Interviewer: The target is a DUF6194 domain-containing protein from Haloferacales, possibly just one domain of it, with this sequence: MNADRLLTTTLDKYDNVVMTSAWGEQGLFYNPDNKLARGTYFLTVKDYDSGTDSASELDRDGIYRVNFEIRPETYRSLFGEQPPRPAAGELCETGHDYDLLDSLLPHPTYAWASWVCVLRPSEATVDSLSALVDEAYELAQERFEGQFVV

The starting design is a 72-residue minibinder: MTKKEIIKEIKKIVEEESPEEAIKKIEEIIEKEIKDPEFKKDIKELYEFLKDNGLSPGVSSFLEHIMKKYGV

Predicted complex (target, then binder):
Amino acid sequence: MNADRLLTTTLDKYDNVVMTSAWGEQGLFYNPDNKLARGTYFLTVKDYDSGTDSASELDRDGIYRVNFEIRPETYRSLFGEQPPRPAAGELCETGHDYDLLDSLLPHPTYAWASWVCVLRPSEATVDSLSALVDEAYELAQERFEGQFVV
Amino acid sequence: MTKKEIIKEIKKIVEEESPEEAIKKIEEIIEKEIKDPEFKKDIKELYEFLKDNGLSPGVSSFLEHIMKKYGV
């Protein structure tokens, strides 16, 4: 599936989501009434290697990575214990091959915060992940609402 | 401190500190160390993103964008 179709399909599925292109990535943010500068970030697409984020080999032609957050308990049911936060400049130690296509993986640098990713997913894989993306949207809503709790 | 030195310090803060400490330290840098309006605007945008989203892939990519802009 191409990245633009994935983003527009996902954008249309959820209420109060805006797409922002900034810092060289495209992201989906929960931002009802544009109350925050960008909103709370729940899904992004990256298509280039950078700094310590090069293990996915995103510079390959036509390759992109979808990244999103899931709940810690969901992460644990899929992958076991989250890795510890890596030292500066290092990757999460998860034992996964971060360059695999069309497979749900721990995020190479944010798995310690229960972020996951998929490289160039097929339509079937995107469909199979719908419940996890719903979870990411719910987490973004919760984080947004937390900005305004007294 | 130069712009490059400030960016290197912010990178260290983002990589090593809790979200709460990173927010606090970056706010102090903005108030005390940054005079240039364009640079201040760039760092304030990173700060606001960090406040709204915590430590996340977007913070790292935003910081890398700033590093590239200023030749770090």

How does it sit?

Designer: All structures and effects on binding here are computer predictions, not laboratory measurements. The binder's third and fourth helices and the loop between them lie against an aromatic surface that includes the target's Trp23, Tyr41, Tyr110, Trp112 and Trp115. The end of its first helix meets the target's Arg85.

Interviewer: What happens with asparagine in place of Pro57?

Designer: That proline, in the binder's fourth helix, rests against the target's His107, Tyr110 and Trp115. The replacement is expected to hurt badly, so the starting design remains the parent sequence. Asparagine keeps the Trp115 contact and hydrogen-bonds to the target's Glu25, Tyr41, Thr44 and His107, while the binder's Asp52 leaves target Leu36. The new bonds probably cannot make up for a rigid, nonpolar ring nestled among aromatics.

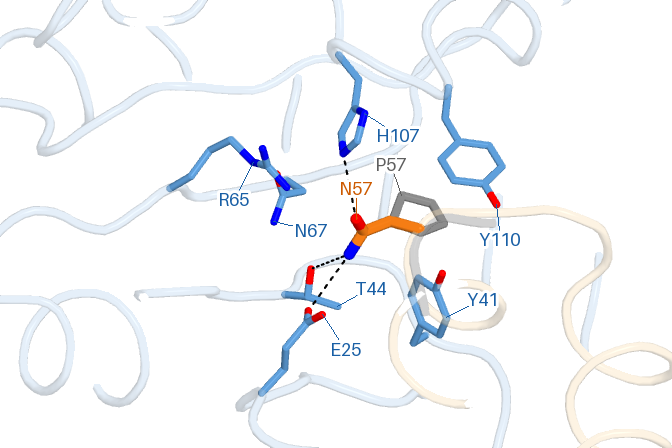
Asparagine (orange) in place of Pro57 (gray), with target residues in blue, including Glu25, Tyr41, His107 and Tyr110. Only one of the repeated predictions is pictured each time, with dashes for its possible hydrogen bonds; the text follows the consensus of the predictions, so the two can differ.

Interviewer: And asparagine in place of Asp52?

Designer: In the third helix, the aspartate touches the target's Leu36, and its backbone hydrogen-bonds to Gln147. This mutant is expected to help binding and becomes the parent sequence. Asparagine keeps the backbone bond and also packs against Gln147. A neutral amide may be easier than a charge to shield from water here.

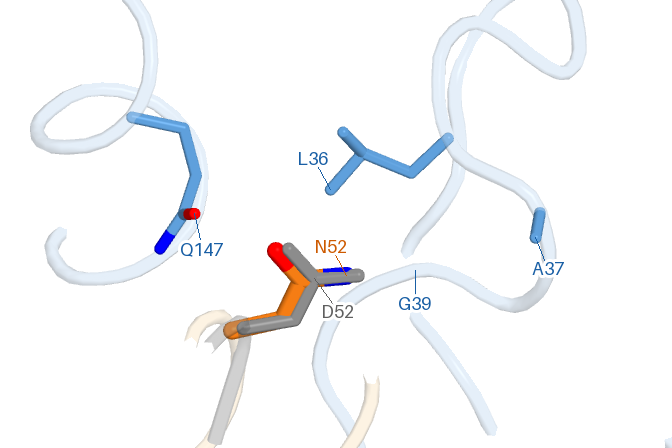
Asparagine in place of Asp52, with the target's Leu36 and Gln147.

Interviewer: What about alanine in place of Phe62?

Designer: This fourth-helix ring leans on the target's Trp23 and Arg38. Removing it is expected to help, and the alanine joins Asn52 in the parent sequence. It still touches Trp23, and now the binder's Glu45 does too. Perhaps the ring crowds the tryptophan, and a methyl group lets the surfaces settle together.

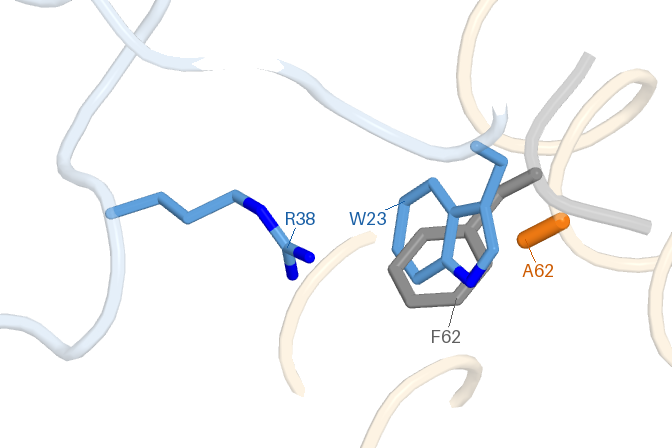
Alanine in place of Phe62, with the target's Trp23 and Arg38.

Interviewer: Next door, what does isoleucine in place of Leu63 do?

Designer: The leucine has no lasting contact with the target. Predicted binding is about the same, so the parent sequence stays. Isoleucine makes no lasting contact either, which likely explains the indifference.

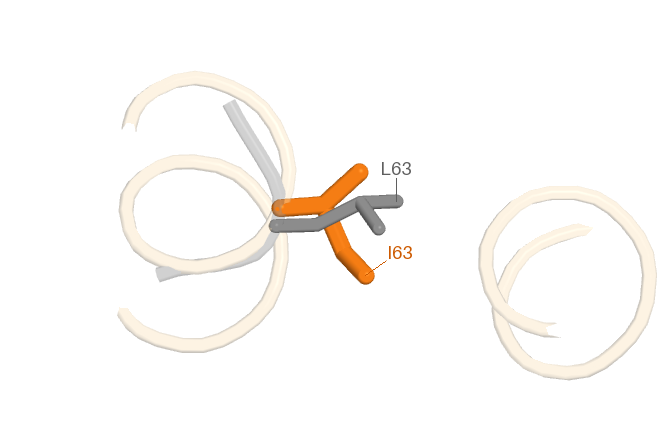
Isoleucine in place of Leu63, with no target residue close enough to draw.

Interviewer: How about proline in place of Ser18?

Designer: The serine, in the loop after the first helix, only grazes the target's Arg85. Little change is expected, and serine is retained. Proline is just as marginal a contact, and the loop apparently tolerates its stiffness.

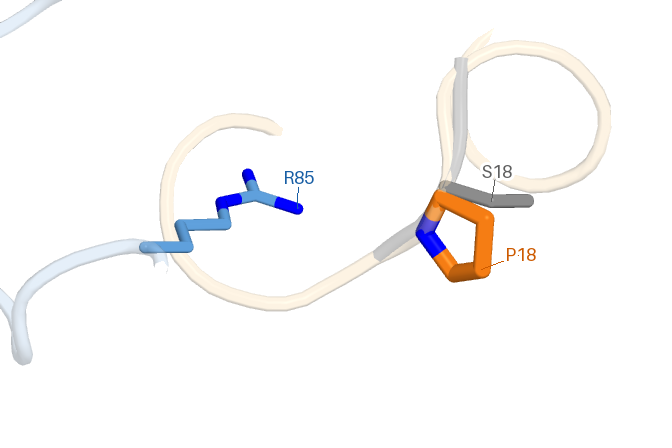
Proline in place of Ser18, with the target's Arg85.

Interviewer: And phenylalanine in place of Glu15?

Designer: This first-helix glutamate touches the target's Ala88 and bonds through its backbone to Arg85. The replacement is expected to hurt and is dropped. Both contacts survive, but others shift. The binder's Glu45 loses target Trp23 and a salt bridge to Arg38, and its Asn52 loses the backbone bond to Gln147. Meanwhile the binder's Ser60 packs against target Tyr110, and its Glu64 bonds to the backbone of target Thr52. The bulky ring may nudge the whole binder into a poorer position.

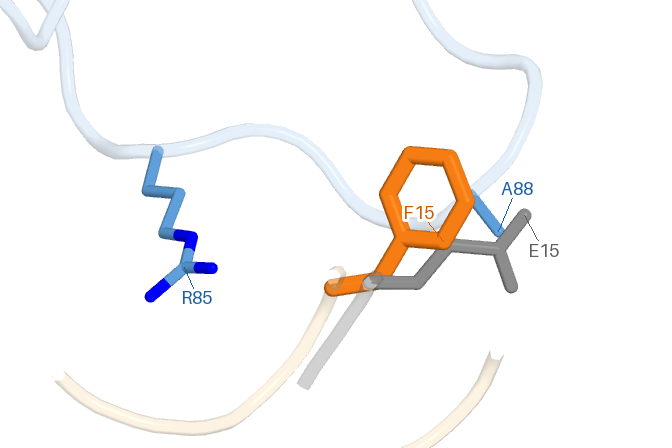
Phenylalanine in place of Glu15, with the target's Arg85 and Ala88.

Interviewer: What comes of aspartate in place of Ser60?

Designer: From the fourth helix, the serine hydrogen-bonds to the target's Tyr110. The mutant is expected to neither help nor hurt, so it is left behind. Aspartate keeps the bond and packs against the tyrosine, while the binder's Glu64 bonds to the backbone of target Gly51. Either small polar side chain seems an adequate partner for Tyr110.

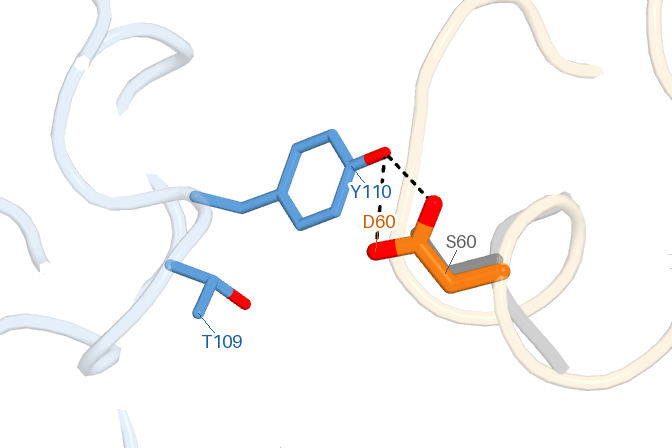
Aspartate in place of Ser60, with the target's Thr109 and Tyr110.

Interviewer: And tyrosine in place of Ser61?

Designer: That neighbouring serine hydrogen-bonds to the target's Glu25. The prediction is essentially unchanged, and the parent sequence stands. Tyrosine lies against the target's Glu25, Lys46 and Asp53, hydrogen-bonding to the aspartate, but the binder's Glu64 lets go of target Ser50. The gains and losses may cancel.

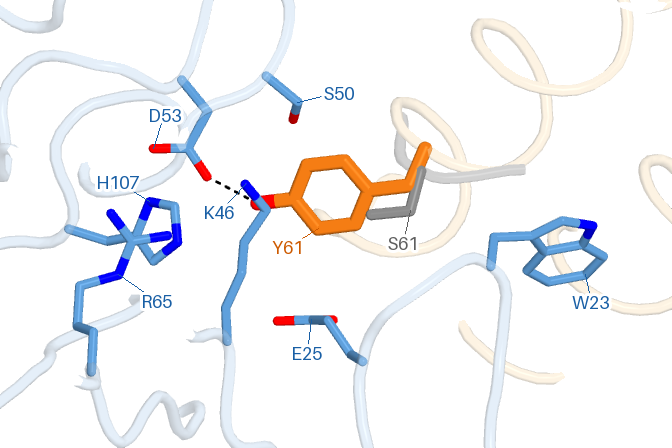
Tyrosine in place of Ser61, with the target's Glu25, Lys46, Ser50 and Asp53.

Interviewer: Back at position 62, what about valine in place of Ala62?

Designer: The alanine sits against the target's Trp23. Valine is expected to hurt, so alanine stays. The mutant touches the same tryptophan, so contacts alone don't explain it. With phenylalanine also predicted to trail alanine, space is probably tight, and valine's branching also suits a helix less well.

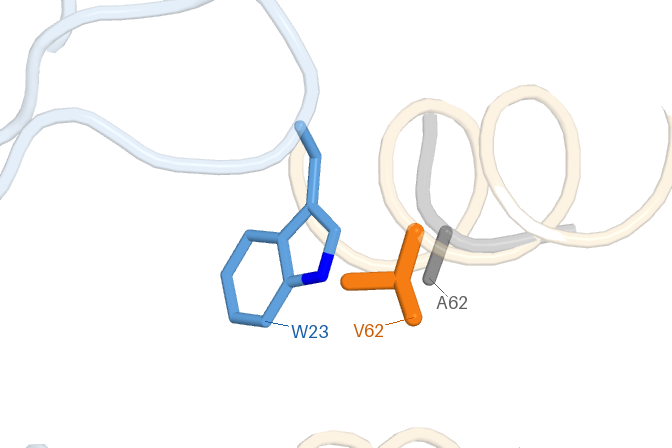
Valine in place of Ala62, with the target's Trp23.

Interviewer: How does leucine in place of Val14 fare?

Designer: This first-helix valine bonds to the target's Arg85 through its backbone. No real difference is expected, and valine remains. Leucine makes the same bond, which presumably depends little on the side chain.

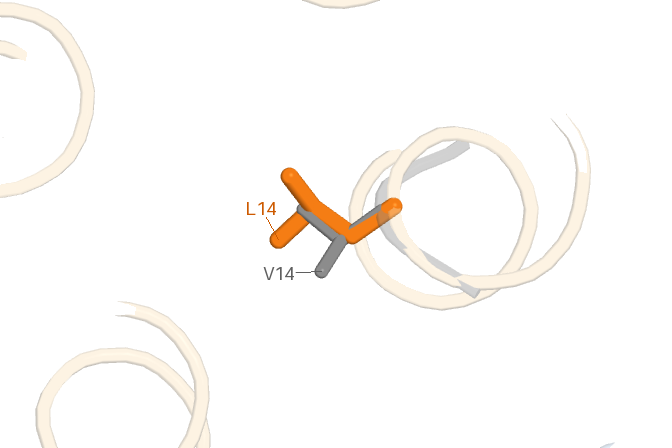
Leucine in place of Val14, with no target residue close enough to draw.

Interviewer: What of asparagine in place of Ser18?

Designer: Again, the loop serine merely brushes the target's Arg85. Predicted binding holds level, and the replacement is not kept. Like proline, asparagine hardly reaches the arginine, suggesting that this position contributes little.

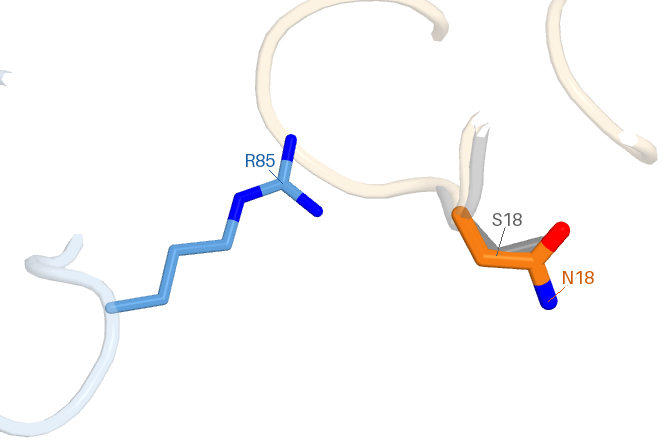
Asparagine in place of Ser18, with the target's Arg85.

Interviewer: And glutamine in place of Glu15?

Designer: The glutamate has its backbone bond to the target's Arg85 and its contact with Ala88. This mutant is expected to match the parent sequence, which stays. Glutamine preserves both contacts. The charge therefore looks dispensable, and phenylalanine's trouble more likely comes from its shape or nonpolar character.

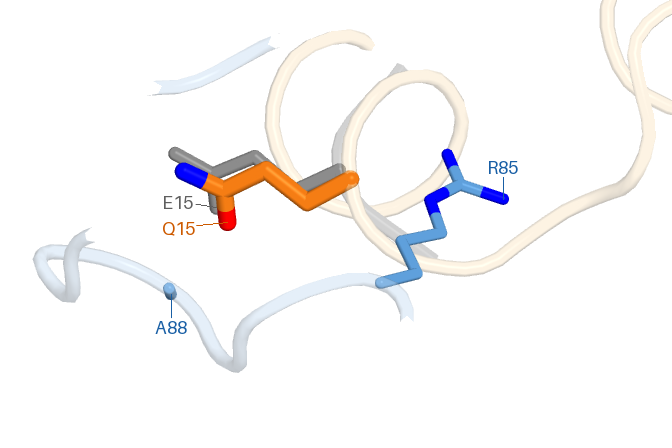
Glutamine in place of Glu15, with the target's Arg85 and Ala88.

Interviewer: What happens with glycine in place of Glu17?

Designer: This loop glutamate also offers its backbone to the target's Arg85. The expected effect is negligible, so glutamate is retained. Glycine makes the bond with no side chain at all, which suggests the main chain does the work.

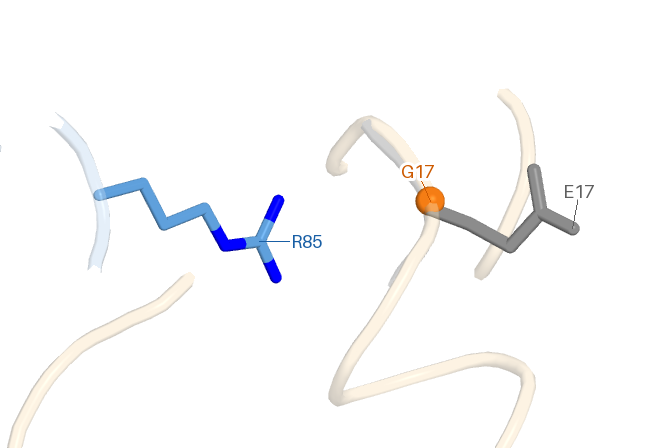
Glycine in place of Glu17, with the target's Arg85.

Interviewer: How about glutamate in place of Leu55?

Designer: The leucine, in the loop between the third and fourth helices, lies against the target's Trp112. Here the replacement is expected to hurt, and leucine stays. Glutamate still touches Trp112 and adds a salt bridge to target Arg85. That probably does not repay the cost of setting a charge where a nonpolar side chain covers the tryptophan.

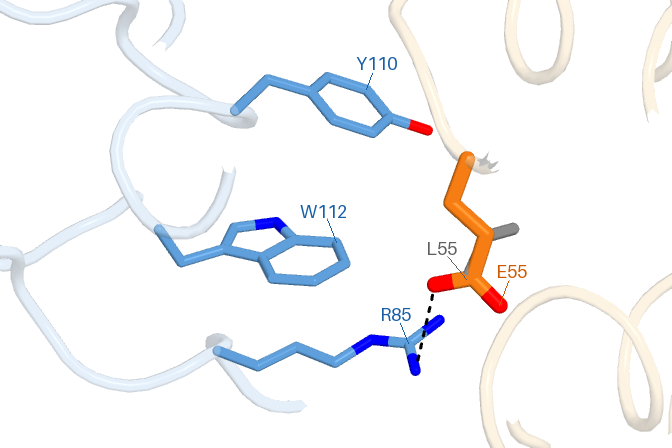
Glutamate in place of Leu55, with the target's Arg85, Tyr110 and Trp112.

Interviewer: And arginine in place of Glu16?

Designer: At the end of the first helix, this glutamate scarcely meets the target's Arg85. Reversing its charge is expected to make little difference, and the parent sequence is unchanged. The new arginine also hardly touches Arg85, so its charge is probably left out in the water.

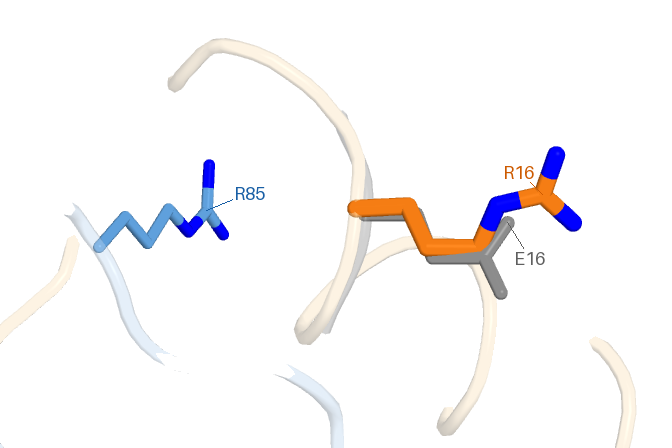
Arginine in place of Glu16, with the target's Arg85.

Interviewer: What about aspartate in place of Glu17?

Designer: The loop glutamate's contact is that backbone bond to the target's Arg85. The prediction hardly moves, so aspartate is not adopted. The bond persists, as with glycine, again pointing to the main chain.

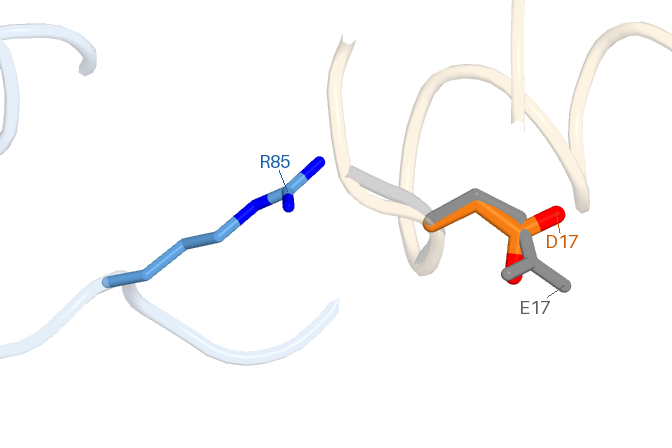
Aspartate in place of Glu17, with the target's Arg85.

Interviewer: And valine in place of Phe49?

Designer: This third-helix ring nestles among the target's Trp23, Phe29, Arg38 and Tyr41. The mutant is expected to bind about as well, and phenylalanine stays. Valine reaches only Trp23, which the binder's Glu45 no longer touches. The binder's Asn52 takes over from its Asn53 in bonding to the backbone of target Gly39, and trades its backbone bond to target Gln147 for a side-chain one. Asn53 now packs against target Thr40. This rearrangement may offset the lost ring.

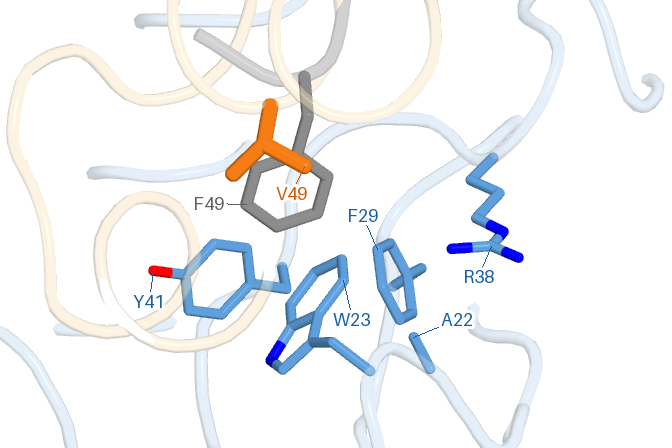
Valine in place of Phe49, with the target's Trp23, Phe29, Arg38 and Tyr41.

Interviewer: Which design comes out best overall?

Designer: The one with asparagine in place of Asp52 and alanine in place of Phe62. It is predicted to bind better than the start, with a confidently modelled interface: MTKKEIIKEIKKIVEEESPEEAIKKIEEIIEKEIKDPEFKKDIKELYEFLKNNGLSPGVSSALEHIMKKYGV

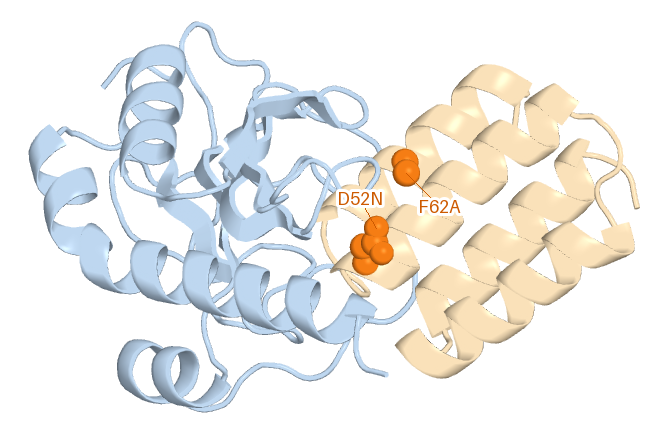
The final complex, with the target pale blue, the binder pale orange and the side chains that differ from the start as orange spheres.

Interviewer: So what does this target want from a binder?

Designer: The predictions favor nonpolar cover for its aromatics, above all proline at binder position 57 against the target's His107, Tyr110 and Trp115, along with leucine at 55 against Trp112. They favor a small alanine at 62 beside target Trp23 and a neutral asparagine at 52 by target Leu36 and Gln147. Phenylalanine at 49 fills an aromatic patch, though valine is tolerated.

Polar binder residues complete the modelled interface: Asn53 and Ser56 bond to target Tyr41, Ser60 to Tyr110, and Ser61 to Glu25. The target's Arg85 holds the backbone of binder positions 14, 15 and 17, where side chains mostly matter little. The predictions argue against an aromatic ring at 15, bulk at 62, and giving up nonpolar packing at 55 or 57 for a salt bridge or extra hydrogen bonds.